Interviewer: The target is a Bet v I/Major latex protein domain-containing protein from Linum, possibly just one domain of it. Its sequence is: MGVIRGKICHEFPVEAPASVVWQSYRGLELSRLVNELMPHLVGTAEVVEGDGSAGTIVKLIFPPGTPGIGYLKGVFRIMDDEKRVRESDVFEGGYLHLGFDRYTIRIEIVDDDVHMHRSIVRSTVKYELKDDSKAHLLSQLSIQMHITIAHVVGDYIVNDRKKLTHPS

The binder is a nanobody, numbered sequentially along its chain, and starts as: EVQLVESGGGLVQPGGSLRLSCTTSTSLFYINTVGWYRQAPGKQRELVASIRNFDSTTYADSMKGRFTISRDNARNTVFLEMNNLTTEDTAVYYCNAKKYSGRTKLYDYWGQGTQVTVSS

The predicted pose of the binder on its target:
């Protein structure tokens, strides 16, 4: 029947240059920060295969009490240091377990054109439901996990930069 | 060390509506779960609704369809919208926050409660 495709986008400003922010997102660094800062808020990331480049598989195990199967597995499709873009497809668990047919997370670190000390973390979830009889699932879709990650990582970056600019 | 302040309780006629608010002293981004509980005289405290990260919500069966929990991260506030109230909904309503301290300890924090009275 009819296929439903859509996306949800959120932008979070960080008071740091895009190149600095990207160092927290590139490769396996985001997974490391999730484990260090957010094990009870987001979950724990486990590298199943790969070195952080495209083709890397990460399993995210959700905190106890999270509804559903309790984990997701994603594969890195894009990890582009030049464009500061990463993109992952979920292929098992997460929203796929709830009935979504595709779920992709894209994160871009965008420069502020006139402010070199500021950048934007742009998180985009792209999804697909292959049958419009599944439209009721849209009420369960949330980008909140990625918003939480952007906020907590952003706080981490800003606090770390304060230490560097006030050495004592 | 999460401090919680409830507001929005009061007297309402049957069939009416109220919106309860719970403001937290800690950013909601760092709180694992915020929930509303209630306790009527002579009864045990019971879960009404809770909201976790990823906007996952849980409702007690008797409240489904009438009550909605939501949050405003910018204001550090969680709301309970209560519709079609009956005298059975009369209780003190408490806000609860669950937050990890360190790696292993999950702590509960409670507000002082706000009275909701549904009567003619």
């Amino acid at each position: 029947m009819g296929v439903i495709r859509g996306k949800i986008c959120h932008e979070f400003p960080v008071e740091a240059p895009a190149s600095v922010v990207w160092q927290s997102y590139r490769g396996l660094e985001l997974s490391r920060l999730v484990n260090e800062l957010m094990p009870h808020l987001v979950g724990t990331a486990e590298v199943v295969e790969g070195d952080g480049s495209a083709g890397t598989i990460v399993k995210l195990i959700f905190p106890p009490g999270t509804p559903g199967i309790g984990y997701l597995k994603g594969v890195f499709r894009i990890m582009d240091d030049e464009k500061r873009v990463r993109e992952s497809d979920v292929f098992e668990g997460g929203y796929l377990h709830l009935g979504f047919d595709r779920y992709t997370i894209r994160i871009e670190i965008v420069d502020d054109d006139v402010h070199m000390h500021r950048s934007i973390v742009r998180s985009t979830v792209k999804y697909e439901l292959k049958d419009d009889s599944k439209a009721h699932l849209l009420s369960q879709l949330s980008i909140q996990m990625h918003i939480t990650i952007a906020h907590v990582v952003g706080d981490y970056i800003v606090n770390d930069r304060k230490k560097l600019t006030h050495p004592s | 060390e999460v401090q919680l302040v409830e507001s929005g309780g009061g007297l309402v006629q049957p069939g009416g509506s109220l919106r309860l608010s719970c403001t937290t002293s800690t950013s909601l981004f760092y709180i694992n779960t915020v929930g509303w509980y209630r306790q009527a005289p002579g009864k045990q405290r019971e879960l009404v609704a809770s909201i976790r990260n990823f906007d996952s919500t849980t409702y007690a069966d008797s409240m489904k369809g009438r009550f909605t929990i939501s949050r405003d991260n910018a204001r550090n506030t969680v709301f309970l919208e209560m519709n079609n109230l009956t005298t059975e909904d009369t209780a003190v309503y408490y806000c609860n926050a669950k937050k990890y301290s360190g790696r292993t300890k999950l702590y509960d924090y409670w507000g002082q409660g706000t009275q909701v009275t549904v009567s003619s």

Where does it sit?

Designer: Its CDR1 lies against the target's helix from Q144 to D155, CDR2 reaches that helix and the loops around L41, F62 and P67, and CDR3 meets the target's H40. All structures and binding outcomes here are computed, not measured.

Interviewer: The binder's D55, in CDR2, hydrogen-bonds to the target's S142 and rests against Q144. How would D55→L change predicted engagement?

Designer: It leaves engagement about unchanged. Leucine lies against the target's F62 and Y95, with a backbone hydrogen bond to Y95, while nearby contacts rearrange. The gains probably just offset the losses. The starting design remains the template, the best so far, on which each variant is built.

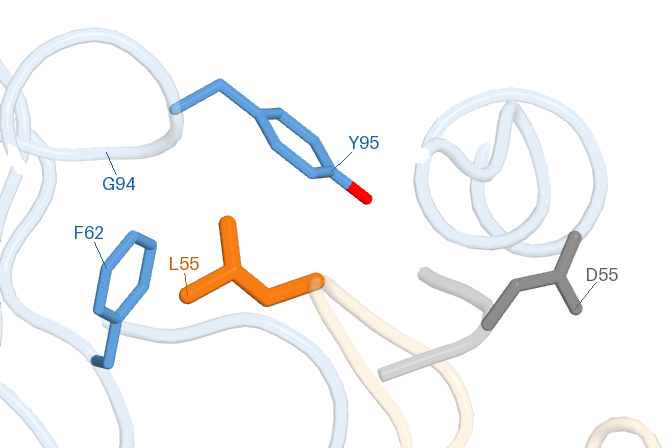
D55→L near the target's F62 and Y95, with the old binder overlaid on the new pose, the old side chain gray, the new one orange and target residues blue. In every panel, a dashed line is a polar contact in that particular model; some don't hold up in repeat predictions, and the text doesn't count them.

Interviewer: S56 in CDR2 touches the target's P67, and Y100 in CDR3 lies against H40. How does S56→Y with Y100→L fare?

Designer: It is predicted to fare worse, and is dropped. No reliable binding arrangement emerges, and either mutation could be responsible.

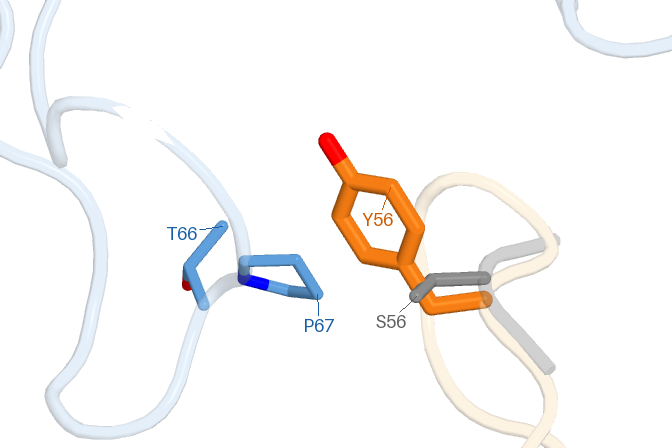
S56→Y beside the target's T66 and P67.

Interviewer: F54 in CDR2 nestles among the target's V42, F62 and M145. Does F54→W with Y100→R reduce the binder's hold?

Designer: Yes, the predicted hold is greatly reduced, so the template stays. The binder's placement is uncertain. Tryptophan may crowd that hydrophobic patch, but the arginine could equally be at fault.

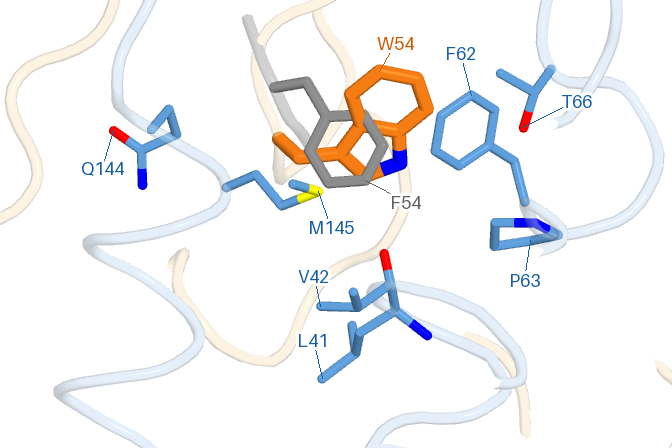
F54→W among the target's V42, F62 and M145.

Interviewer: N32 in CDR1 hydrogen-bonds to the backbone of the target's H40. Would N32→T improve our hit?

Designer: Yes, a predicted improvement, and it becomes the template. Threonine only grazes H40 and L41, while the binder's R103 gains a hydrogen bond to the target's N35 backbone. Perhaps the compact side chain lets the loops settle better.

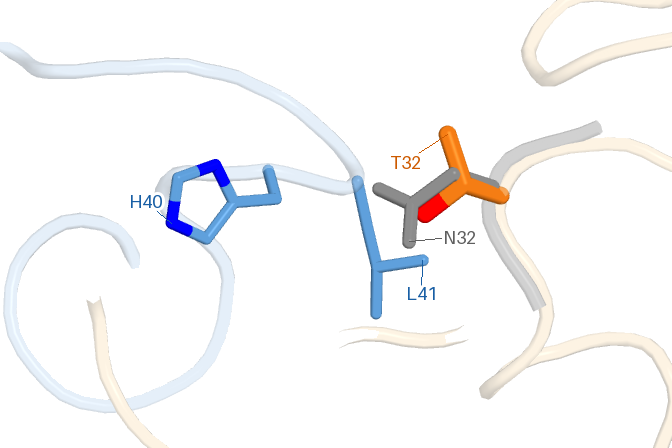
N32→T beside the target's H40 and L41.

Interviewer: S27 in CDR1 brushes the target's H151, F54 now also touches T66, and Y100 still meets H40. Is S27→N with F54→Q and Y100→H likely to gain or lose affinity?

Designer: Likely to lose a great deal, so none is kept. Without a dependable modelled complex, the mutations' effects can't be separated.

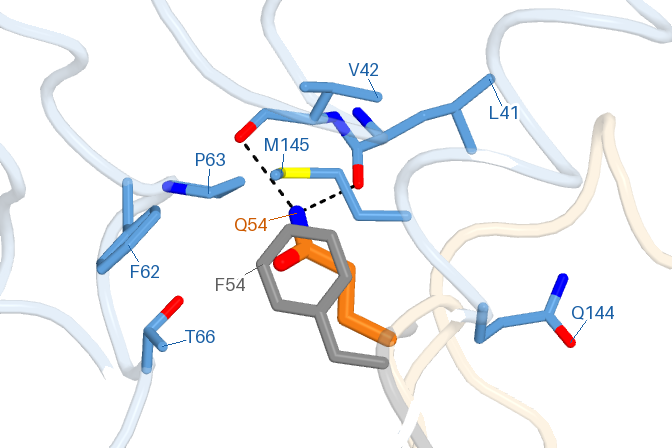
F54→Q near the target's V42, F62, T66 and M145.

Interviewer: F29 in CDR1 covers the target's I147, T148 and H151. R52 in CDR2 skims P63 through T66, and R103 in CDR3 hydrogen-bonds with N35 and H40. What do F29→Y, R52→K and R103→H together do to affinity?

Designer: Predicted affinity falls sharply, and the template stands. Each swap keeps some of the old chemistry, yet the trio gives no trustworthy placement, leaving the cause open.

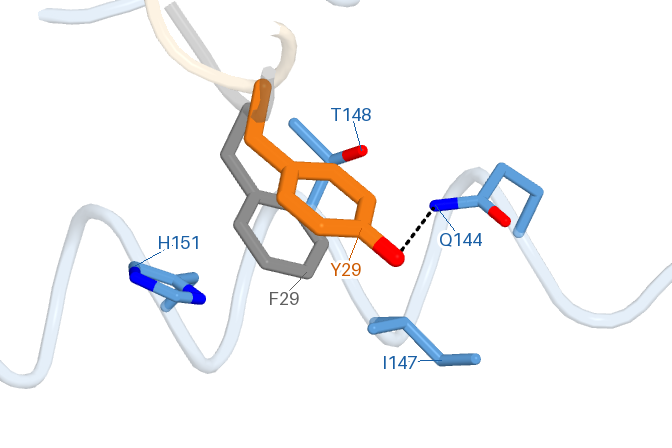
F29→Y against the target's I147, T148 and H151.

Interviewer: How would Y100→E alone, replacing the ring against the target's H40, change engagement?

Designer: It greatly weakens predicted engagement, with no convincing arrangement, so tyrosine stays. Its ring probably supplies packing against histidine that a flexible, charged side chain cannot. That could also contribute to the earlier setbacks involving this position.

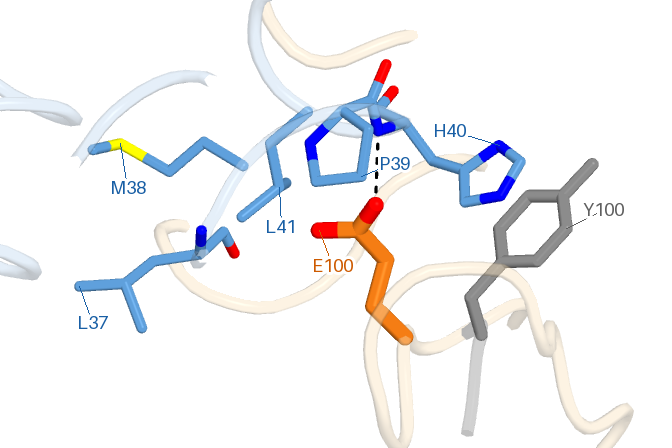
Y100→E near the target's loop around H40.

Interviewer: How does F54→H fare, given that phenylalanine touches the target's V42, F62, T66 and M145?

Designer: Better in the prediction, making it the template. Histidine lies against T66 and M145 and hydrogen-bonds to T66. The binder's N53 switches its hydrogen bond from the L41 backbone to T148, and R103 loses its bond to N35. A smaller side chain may fit this patch more comfortably.

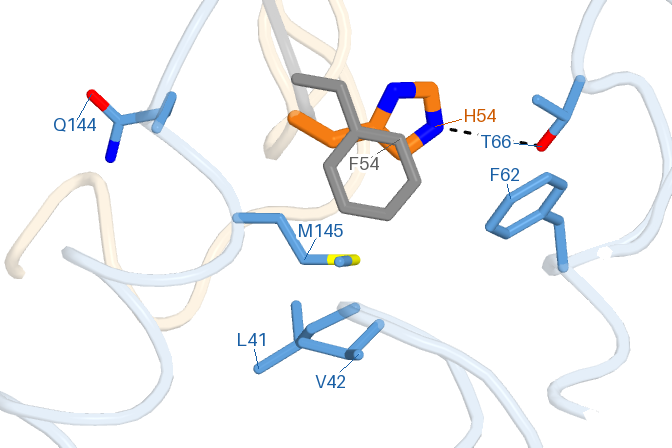
F54→H near the target's T66 and M145.

Interviewer: R52 now leans on the target's P67, N53 touches L41 and bonds to T148, and H54 meets T66 and M145. Do R52→T, N53→V and H54→L reduce the hold?

Designer: No, the modelled hold becomes firmer, and all three enter the template. T52 has no lasting target contact. V53 sits against L41 and T148, its backbone hydrogen-bonding to Q144 and T148, and L54 touches V42 and M145. Compact hydrophobic side chains plausibly suit this largely nonpolar surface, though no single mutation can take the credit.

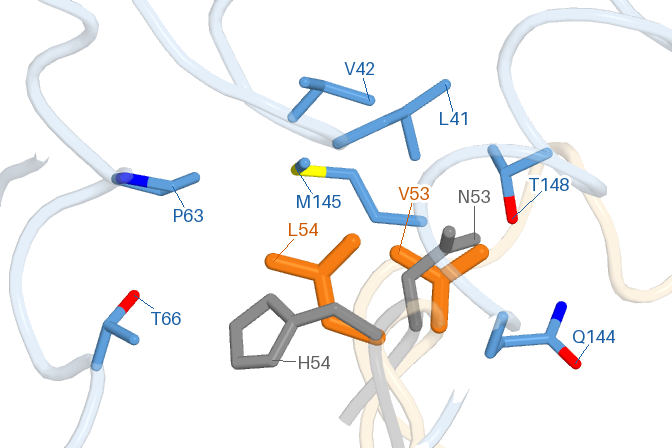
H54→L and N53→V near the target's L41, V42, M145 and T148.

Interviewer: Would F29→N, replacing the ring over the target's I147, T148 and H151, improve our hit?

Designer: No, it's predicted to be a lateral change, so phenylalanine stays. Asparagine touches T148 and H151 and hydrogen-bonds to both and to Q144, while the binder's V53 loses its backbone bond to T148. Polar contacts seem to compensate for the missing ring.

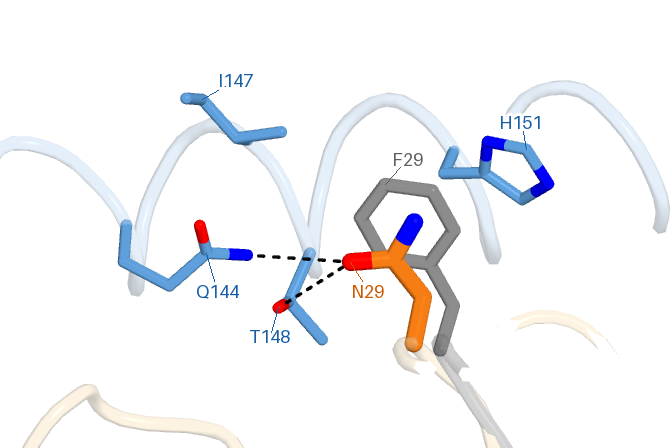
F29→N beside the target's Q144, T148 and H151.

Interviewer: Y30 in CDR1 rests on the target's V152 and hydrogen-bonds to D155, while T104 in CDR3 grazes H40. Is Y30→L with T104→I likely to gain or lose affinity?

Designer: Likely to lose heavily, and both are discarded. L30 only brushes L41, and I104 makes no consistent contact. Losing tyrosine's reach and hydroxyl is a plausible cause, but it isn't isolated.

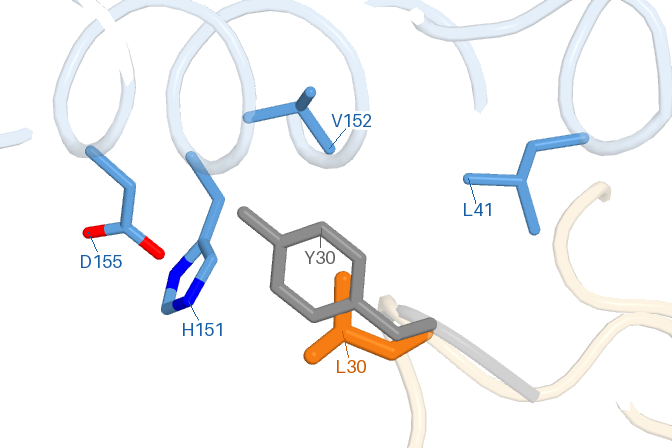
Y30→L near the target's L41, V152 and D155.

Interviewer: With F29 on the target's helix and Y100 on H40, what is the effect of F29→Q plus Y100→K?

Designer: Computed affinity drops steeply, so the template is unchanged. The binder shifts: Q29 makes a backbone hydrogen bond to Q144, and K100 touches L37 and V152, bonding to the L37 backbone. The binder's Y30 leaves V152 and D155 for H10 and H151. Removing both rings may unseat the original arrangement.

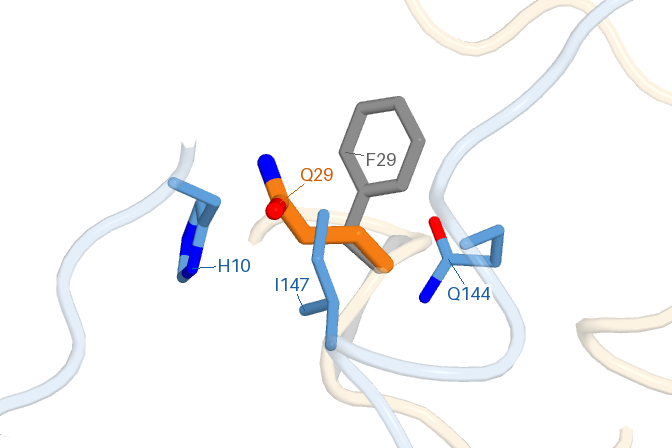
F29→Q with the target's H10, Q144 and I147, the old binder overlaid on the new pose.

Interviewer: S27 makes only glancing contact with the target's H151. How would S27→H change engagement?

Designer: It weakens predicted engagement greatly and isn't kept. Histidine finds no steady partner on the target, and the contacts don't explain so large a loss.

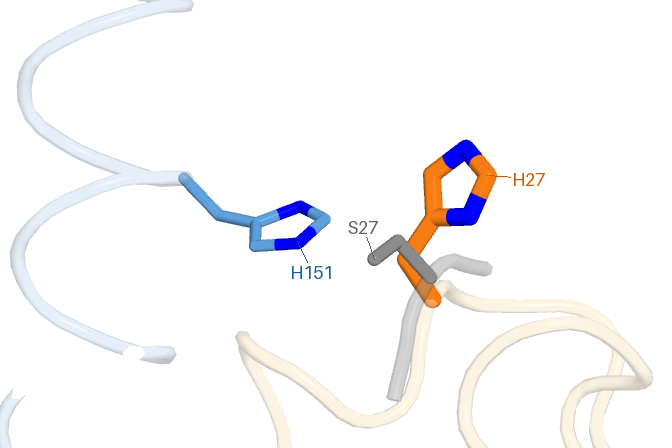
S27→H near the target's H151.

Interviewer: How does F29→L fare in place of the ring on the target's I147, T148 and H151?

Designer: Far worse in the prediction, so F29 remains. Leucine keeps T148 and H151 but misses I147. The binder's V53 loses its bond to T148, though that also happens with asparagine. Leucine probably offers neither the ring's coverage nor asparagine's compensating hydrogen bonds.

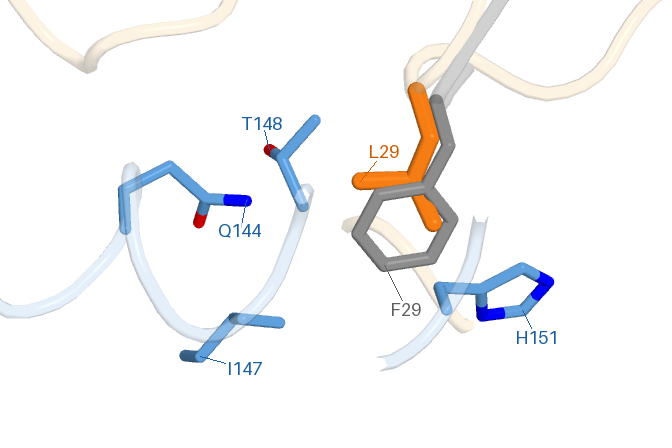
F29→L beside the target's I147, T148 and H151.

Interviewer: S27 skims the target's H151 and S56 touches P67. Does S27→T with S56→L reduce the hold?

Designer: No, the predicted hold is firmer, and both join the template. T27 has no stable target contact, L56 lies against P67, and the binder's L54 gains contact with F62. Leucine may suit proline's nonpolar ring, though threonine could contribute too.

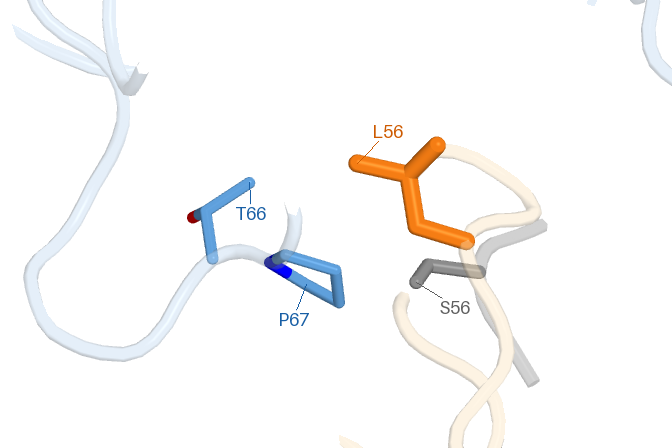
S56→L beside the target's T66 and P67.

Interviewer: Which design is best overall?

Designer: That variant, with a confidently modelled interface and predicted binding far better than the start. It carries S27→T, N32→T, R52→T, N53→V, F54→L and S56→L: EVQLVESGGGLVQPGGSLRLSCTTSTTLFYITTVGWYRQAPGKQRELVASITVLDLTTYADSMKGRFTISRDNARNTVFLEMNNLTTEDTAVYYCNAKKYSGRTKLYDYWGQGTQVTVSS

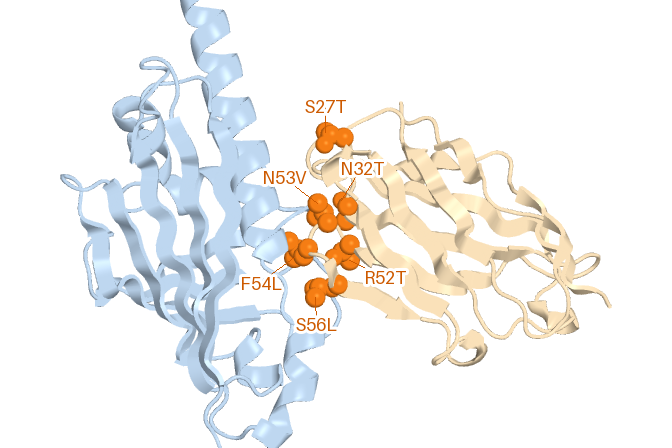
The final complex, with the target pale blue, the binder pale orange and side chains differing from the start as orange spheres.

Interviewer: What does this target want from a binder?

Designer: Along the target's helix, the predictions favor phenylalanine at binder position 29, with asparagine about equal, and retain Y30 against V152 and D155. In CDR2 they favor a set of modest hydrophobic side chains: V53 on L41 and T148, L54 on V42, F62 and M145, and L56 on P67. D55 bonds to S142, though leucine does about as well, and the framework's R71 and N73 meet Q144.

Around the target's H40, they favor Y100's ring and a compact T32, which in the final model bonds to the H40 backbone, while R103 adds a bond through its own backbone. They argue against histidine at 27, leucine at 29 and glutamate at 100, and every variant that replaces Y100 is predicted to bind worse.